Substitutions in a nanobody designed against bacterial ribosomal protein uL24

Target, large ribosomal subunit protein uL24: MPGLKIKKGDTVEVLSGKDRGKQGRVVNVYPNRARVMVEGVNQVKRHETVRPTKSGGGMQGGIITKEMPLDISNVAVVCPSCGKPTRVGHAMGPDGKERVCKQCGGKL

Starting nanobody, numbered sequentially along the chain: QVQLQESGGGLVQPGGSLRLSCAASGDVSSILNAGWYRQSPGKQRELVATISDEGYTNHVYSVKGRFTISRENAKNAWYLQMNSLKPEDTGVYYCHARLRSGGASWGQGTQVTVSS

In silico complex, binder last:
Amino acid sequence: MPGLKIKKGDTVEVLSGKDRGKQGRVVNVYPNRARVMVEGVNQVKRHETVRPTKSGGGMQGGIITKEMPLDISNVAVVCPSCGKPTRVGHAMGPDGKERVCKQCGGKL
Amino acid sequence: QVQLQESGGGLVQPGGSLRLSCAASGDVSSILNAGWYRQSPGKQRELVATISDEGYTNHVYSVKGRFTISRENAKNAWYLQMNSLKPEDTGVYYCHARLRSGGASWGQGTQVTVSS
Repeated sequence: MPGLKIKKGDTVEVLSGKDRGKQGRVVNVYPNRARVMVEGVNQVKRHETVRPTKSGGGMQGGIITKEMPLDISNVAVVCPSCGKPTRVGHAMGPDGKERVCKQCGGKL
Repeated sequence: QVQLQESGGGLVQPGGSLRLSCAASGDVSSILNAGWYRQSPGKQRELVATISDEGYTNHVYSVKGRFTISRENAKNAWYLQMNSLKPEDTGVYYCHARLRSGGASWGQGTQVTVSS
């Protein structure tokens, strides 16, 4: 498998930009574009056309909030053991190669 | 250096409420991001909610609408209001501070048990 540094479910901290210092959980990874989607980070509001629902019972649309992907280079994994943003290392574990925190050695 | 102390955990029935508190001391002006994590048996600590020094809040999807993080700068404290508690919310809850200096700090943890 490709050796991605960041996986779905990781907690990350934003390293730069308007969201610097914010933390969130990774909900999607886009390896071909080197992007990640992080809960509650890089949010934009979109106007979507208000229209009847397909069931015919109401309206949907209006102003919605949407997360936009971030460049993977702009985030770091937050280690669940030491609590710091960290570089991802690798070590051999019981089930093969696994990610470790380069600061404390804890499993990521 | 920042020291953190949690309080407010306990045993509660499903559907009940608890409010967790985290009191910070030491170099509290250095706190960039404050938060709550939780740990279920056999799992790693996982993010629950965070609040920035500018007041931006972020809650993970599984608690959104039920839990609310808040921060009281005058008291160097932050809180997690937990409503509509479910058995799957059971775990040890840790407060967390990320420091501008590049460091981080954990509290000792407070047990939350949701059981009938």

All structures here are computed, so every effect on binding is a prediction and not a measurement.

Mutant 1. The starting design serves as the reference, and its CDR2 residue Thr50, which only grazes target Gln23, is changed to Tyr. Predicted affinity increases greatly, and this mutant becomes the reference. The ring rests against target Lys22 and Gln23, probably covering surface that threonine cannot reach. The binder's framework also gains contacts: Tyr37 with target Thr11, Arg45 with the Pro80 backbone, and Glu46 in a salt bridge with Arg25.

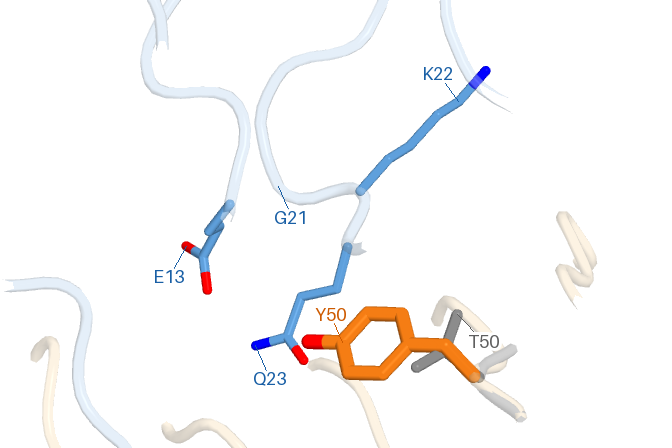
Thr50 to Tyr near target Gly21, Lys22 and Gln23, with the old side chain gray, the new one orange and target residues blue. Here and below, any dashes link polar atoms that lie close in one sampled model; only those that persist from model to model count as bonds in the text.

Mutant 2. Two CDR2 substitutions are combined, Tyr50 to Phe and Asn58 to Asp. Tyr50 lies against target Lys22 and Gln23, while Asn58 hydrogen-bonds to the backbone of target Gln23 and Glu39 and touches Gly40. Predicted binding is sharply reduced, and no reliable complex emerges. Aspartate lacks the amide's hydrogen-bond donor and would put negative charge near Glu39, but loss of the tyrosine hydroxyl may also contribute.

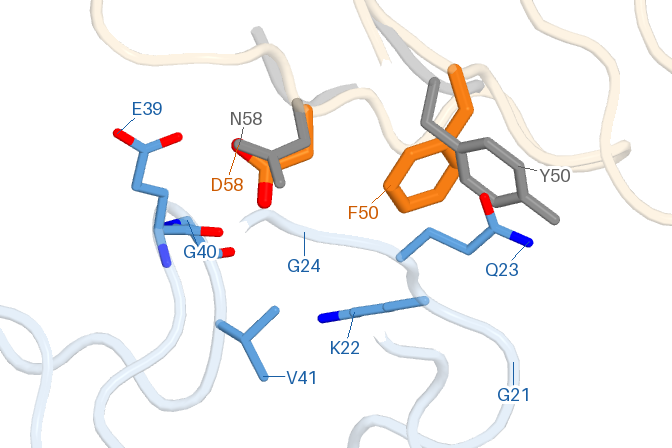
Tyr50 to Phe and Asn58 to Asp, overlaid on the reference pose near target Lys22, Gln23, Glu39 and Gly40.

Mutant 3. The substitution Asn58 to Ser shortens the binder side chain that links the backbone of target Gln23 and Glu39. The mutant is expected to be a weaker binder. Serine keeps the bond to Gln23 but loses Glu39 and Gly40, although binder His96 gains packing with target Gly83. A single hydroxyl apparently cannot bridge two stretches of backbone as the amide does.

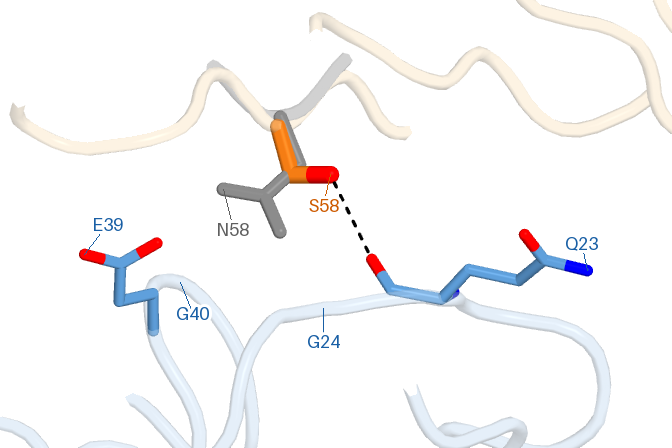
Asn58 to Ser beside target Gln23, Glu39 and Gly40.

Mutant 4. Tyr56 to Phe removes a hydroxyl from a CDR2 residue that leans on target Lys22 and hydrogen-bonds to the Gly40 backbone. Predicted binding is essentially unchanged, and the reference is retained. The ring still meets Lys22, while the Gly40 bond and the salt bridge from binder Glu46 to target Arg25 disappear. Neither lost interaction seems to contribute much.

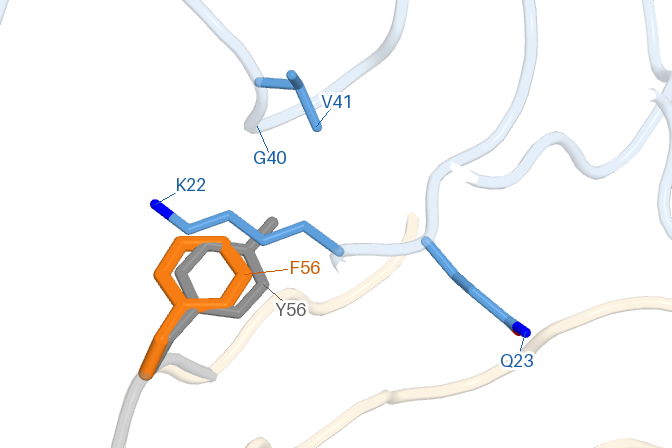
Tyr56 to Phe beside target Lys22 and Gly40.

Mutant 5. In CDR1, Asn33 to His replaces a residue that hydrogen-bonds to the backbone of target Gly21. The change is predicted to weaken binding substantially. Histidine touches Gly21 without making that bond, which binder Tyr50 now supplies, and binder Tyr37 loses target Thr11. The ring may fit poorly so close to the backbone, though these modest shifts do not fully explain the loss.

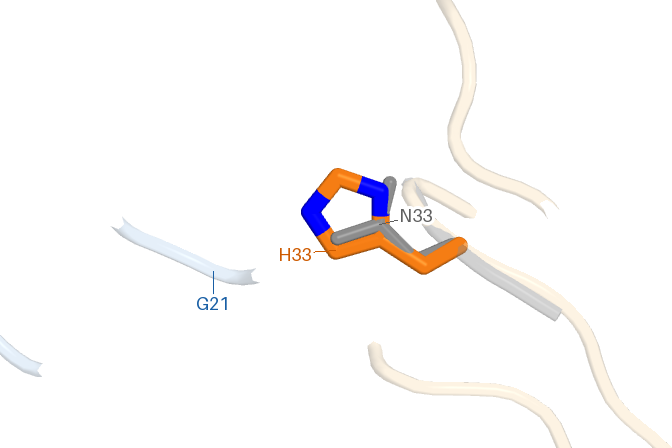
Asn33 to His beside target Gly21.

Mutant 6. Asn33 to Gln is paired with Gly103 to Arg in CDR3. Asn33 bonds to the backbone of target Gly21, and Gly103 has only marginal contact with target Lys84. Predicted affinity decreases steeply, and the binder's placement becomes uncertain. The longer amide may overshoot Gly21, and arginine may repel Lys84, but the two effects cannot be separated.

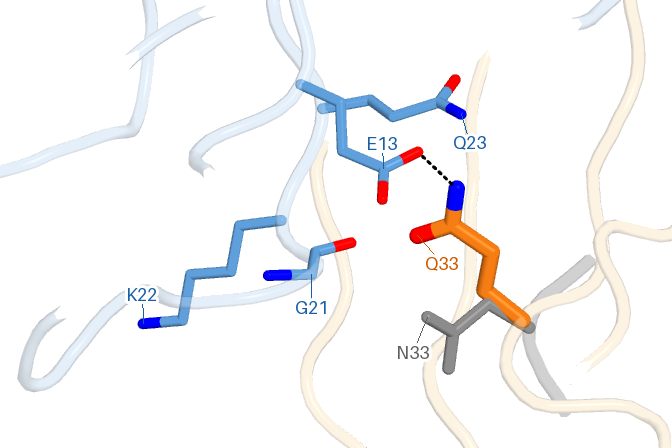
Asn33 to Gln near target Gly21, Lys22 and Gln23.

Mutant 7. Gly103 to Tyr, made alone, puts an aromatic ring where the binder just brushes target Lys84. This mutant is predicted to bind far more weakly, with no dependable binding arrangement. A bulky ring may crowd the target or disturb the shape of CDR3.

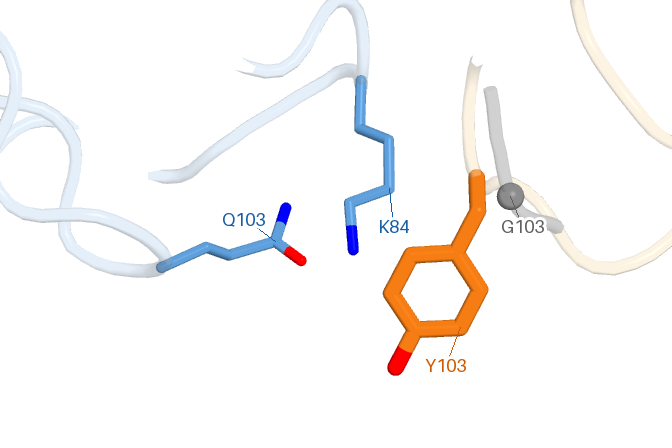
Gly103 to Tyr, overlaid on the reference pose near target Lys84 and Gln103.

Mutant 8. Tyr56 to Lys accompanies Gly103 to Asp. Tyr56 contacts target Lys22 and the Gly40 backbone, whereas Gly103 scarcely reaches target Lys84. Predicted binding is improved, and both substitutions enter the new reference. Lys56 hydrogen-bonds to the backbone of target Lys18, and Asp103 forms a salt bridge with Lys84. Binder Asn33 trades its hydrogen bond to target Gly21 for packing, joined there by Ser52, while Arg45 gains a bond to the target Ser81 backbone and Tyr37 loses Thr11. Charge pairing plausibly helps, but neither substitution can be credited alone.

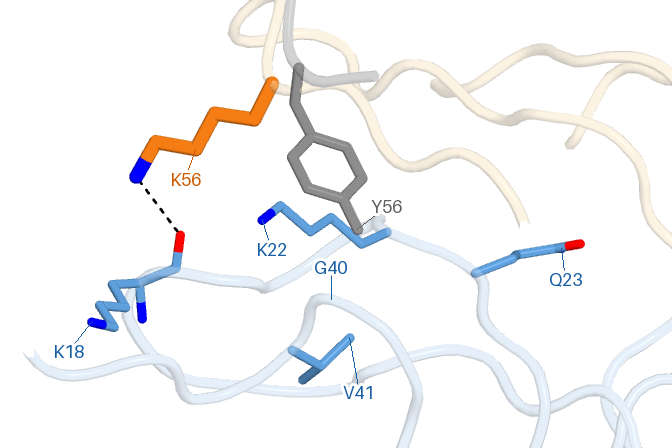
Tyr56 to Lys near target Lys18, Lys22 and Gly40.

Mutant 9. Tyr50 to Trp enlarges the binder ring that now sits against target Gln23. Predicted affinity decreases markedly, and the model finds no convincing complex. The space that accommodates tyrosine is probably the wrong size or shape for the broader indole.

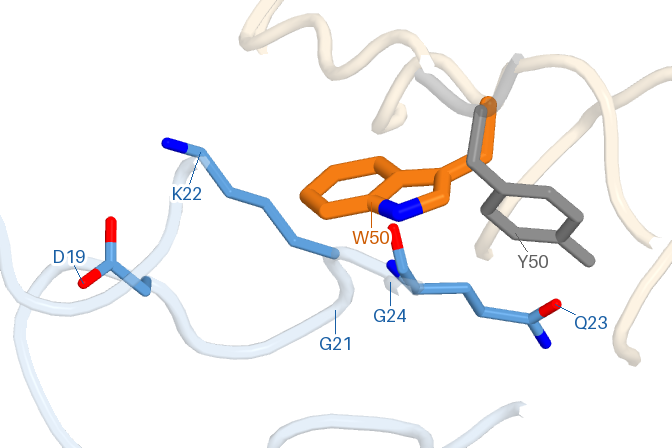
Tyr50 to Trp, overlaid on the reference pose near target Gly21, Lys22 and Gln23.

Mutant 10. CDR2 receives Lys56 to Glu and Asn58 to Tyr. Lys56 bonds to the backbone of target Lys18, and Asn58 to that of Gln23 and Glu39. The result is expected to be a much weaker binder, and its position is unresolved. Glutamate cannot donate lysine's hydrogen bond, and tyrosine is unlikely to reproduce the compact amide bridge, so either could be responsible.

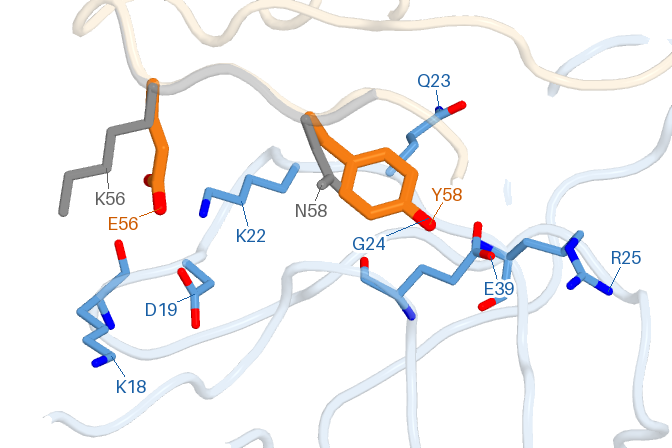
Lys56 to Glu and Asn58 to Tyr, overlaid on the reference pose near target Lys18, Gln23 and Glu39.

Mutant 11. Tyr50 to Ser is combined with Gly102 to Ile in CDR3. Tyr50 covers target Gln23, and Gly102 skims target Lys84 and Pro85. The pair is predicted to weaken binding. Ser50 hydrogen-bonds to the Gln23 backbone, while Ile102 remains peripheral. Binder Asn33 regains its bond to target Gly21 and Tyr37 its contact with Thr11, but packing against Gly21 and Gly83 diminishes. Loss of the ring is a likely cause, consistent with mutant 1, although isoleucine may share the responsibility.

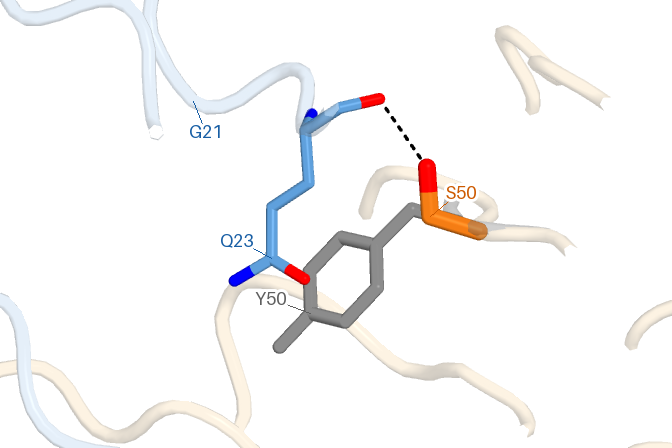
Tyr50 to Ser beside target Gly21 and Gln23.

Mutant 12. His96 to Tyr alters a CDR3 residue that touches target Gly83 and hydrogen-bonds to its backbone. Predicted binding is reduced. Tyrosine keeps both interactions and adds packing and a hydrogen bond with target Gln23. However, binder Asn33 and Ser52 lose their packing against target Gly21, and Lys56 loses Lys18, even as Tyr50 picks up Gly21 and Lys22. The longer side chain seems to gain local contacts by displacing its neighbors.

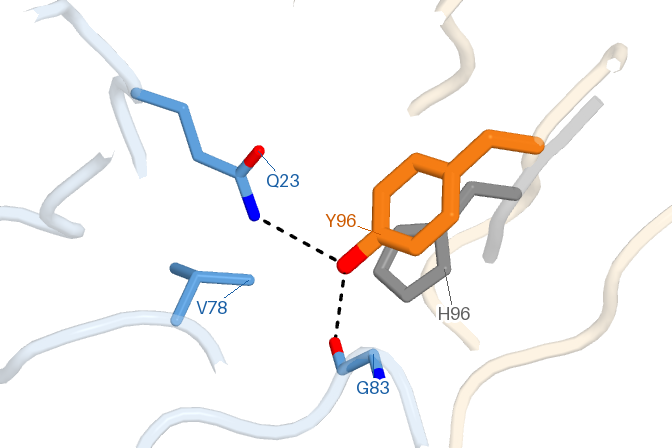
His96 to Tyr near target Gln23, Val78 and Gly83.

Mutant 13. The CDR3 residue nestled against target Gly83 and Lys84 is changed, Ala104 to Glu. Predicted affinity decreases sharply, and no well-defined complex forms in the model. Although an acid could in principle pair with Lys84, there is probably too little room for it here.

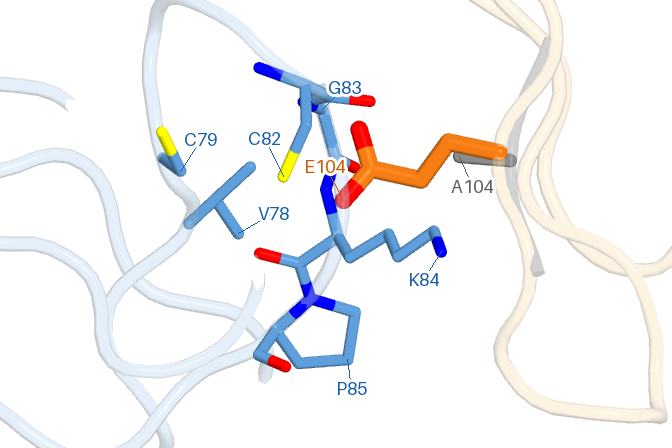
Ala104 to Glu, overlaid on the reference pose near target Cys82, Gly83 and Lys84.

Mutant 14. Tyr50 to Phe is tested with Asp103 to Leu. Tyr50 rests on target Gln23, and Asp103 pairs with target Lys84. The mutant is predicted to bind much more weakly and cannot be placed reliably. Leucine cannot form the salt bridge and, like tyrosine at 103, adds uncharged bulk. Phe50 appears in mutant 2 as well, so the hydroxyl may matter, but neither mutant isolates it.

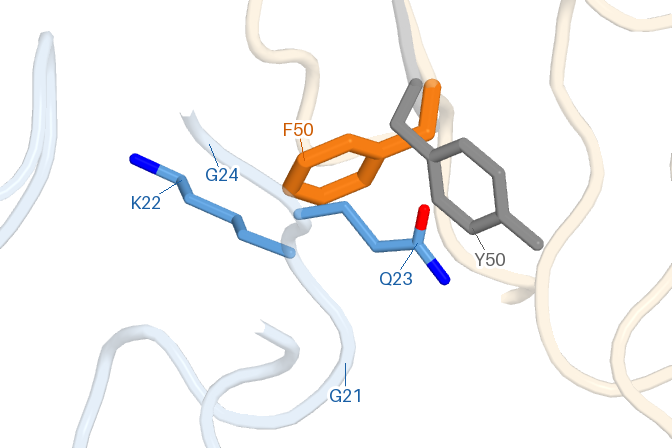
Tyr50 to Phe, overlaid on the reference pose near target Lys22 and Gln23.

Mutant 15. Ser52 to Gln and Thr57 to Glu are introduced in CDR2, where Ser52 touches target Gly21 and Thr57 lies at the fringe of target Lys22. Predicted binding is about the same, so neither is carried forward. Gln52 meets Lys22 and bonds to the Gln23 backbone, while Glu57 makes no lasting contact. Binder Asn33 recovers its bond to target Gly21, but Lys56 loses target Lys18, Tyr61 its bond to Glu67, and Ala104 its contact with Lys84. Gains and losses appear to cancel.

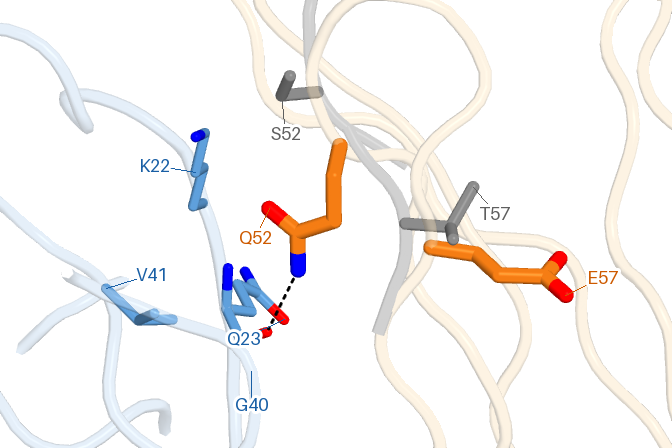
Ser52 to Gln and Thr57 to Glu near target Lys22 and Gln23, with the reference overlaid on the mutant's pose.

Mutant 16. Asn33 to Ile is paired with Arg98 to Ser. Asn33 sits against target Gly21, while Arg98 in CDR3 lies along target Glu13 and Pro85 and forms a salt bridge with Glu13. Predicted binding is greatly reduced, leaving no trustworthy structure of the complex. Serine lacks arginine's reach and charge, and isoleucine puts a branched, nonpolar group beside the target backbone. Their separate costs are unknown.

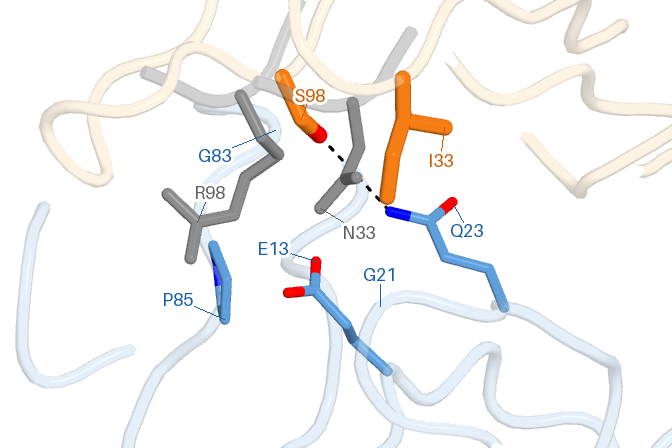
Asn33 to Ile and Arg98 to Ser near target Glu13, Gly21 and Pro85.

Mutant 17. Ala104 to Lys places a long, basic side chain where the binder's methyl group meets target Gly83 and Lys84. This is predicted to weaken binding severely, and the binding geometry is undetermined. Since glutamate has a similar effect, size is a likelier explanation than the sign of the charge.

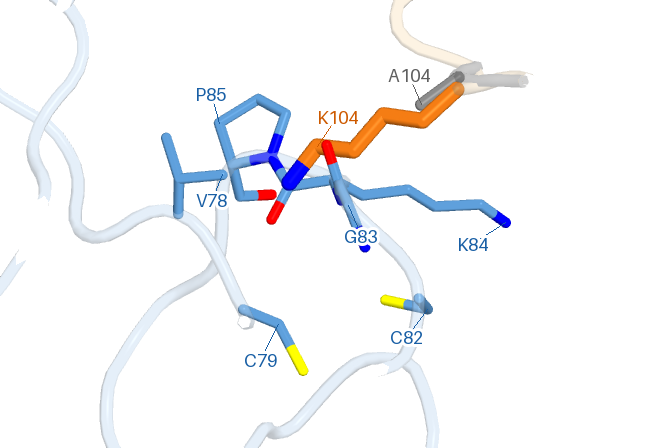
Ala104 to Lys, overlaid on the reference pose near target Cys82, Gly83 and Lys84.

Mutant 18. Asn58 to Lys replaces the binder amide that bonds to the backbone of target Gln23 and Glu39 and contacts Gly40. Predicted affinity decreases greatly, and the model settles on no credible arrangement. Despite the nearby acidic Glu39, this site appears to require asparagine's length and its combined donor and acceptor.

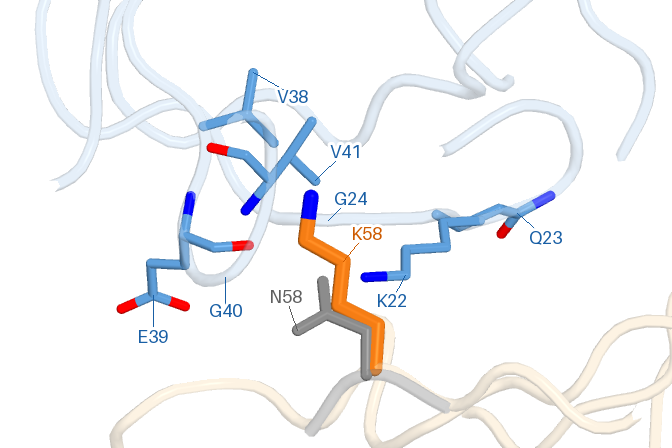
Asn58 to Lys, overlaid on the reference pose near target Gln23, Glu39 and Gly40.

Mutant 19. Asn33 to Thr changes the CDR1 residue resting against target Gly21. The mutant is expected to be a far weaker binder. Threonine makes only glancing contact with target Gly21 and Gln23. Binder Tyr50 gains target Lys22, but Ser52 loses Gly21, Arg45 loses Ser81 and Trp106 loses Cys82. Together with the histidine result, this suggests that asparagine's particular shape helps seat the wider interface.

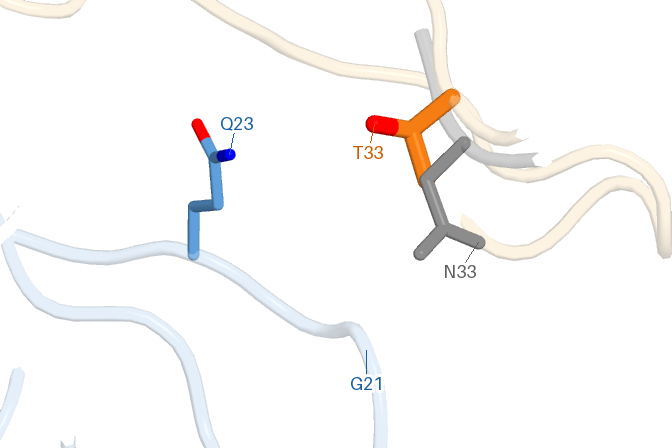
Asn33 to Thr beside target Gly21 and Gln23.

The best design overall is mutant 8, which carries Thr50 to Tyr, Tyr56 to Lys and Gly103 to Asp. Its interface is modeled with confidence, and it is predicted to bind far more tightly than the starting design.

Final sequence: QVQLQESGGGLVQPGGSLRLSCAASGDVSSILNAGWYRQSPGKQRELVAYISDEGKTNHVYSVKGRFTISRENAKNAWYLQMNSLKPEDTGVYYCHARLRSGDASWGQGTQVTVSS

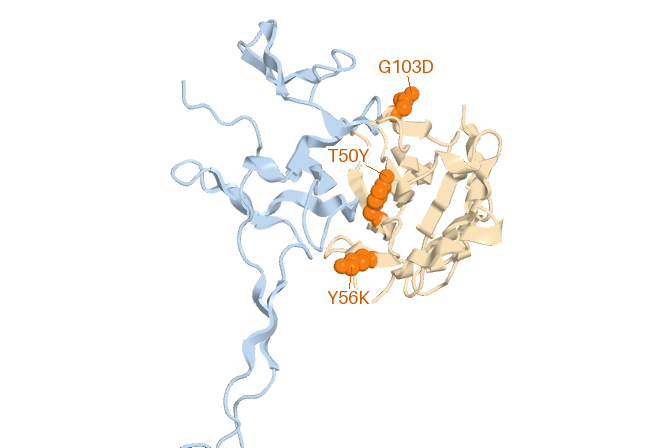
The final complex, with the target pale blue, the binder pale orange and the side chains that differ from the start as orange spheres.

The predictions favor a binder that fits closely against two target segments, Gly21 to Gly24 and Pro80 to Pro85, with many hydrogen bonds to backbone. At the first, they favor tyrosine at binder position 50 over target Gln23, asparagine at 33 against Gly21, and asparagine at 58 bridging Gln23 and Glu39. At the second, they favor histidine at 96 and a small alanine at 104 against target Gly83. Aspartate at 103, facing target Lys84, and lysine at 56, reaching the Lys18 backbone, are favored as a pair. Arg98 pairs with target Glu13 and seems worth keeping, though it is never changed alone. Framework residues Tyr37, Gln44, Arg45, Leu47, Tyr61 and Trp106 complete the interface, but their importance is untested.

The predictions disfavor replacing Asn33 or Asn58, placing tryptophan at 50 or tyrosine at 96 or 103, and putting long side chains at 104. A complementary charge or an added contact appears useful only where the side chain also fits.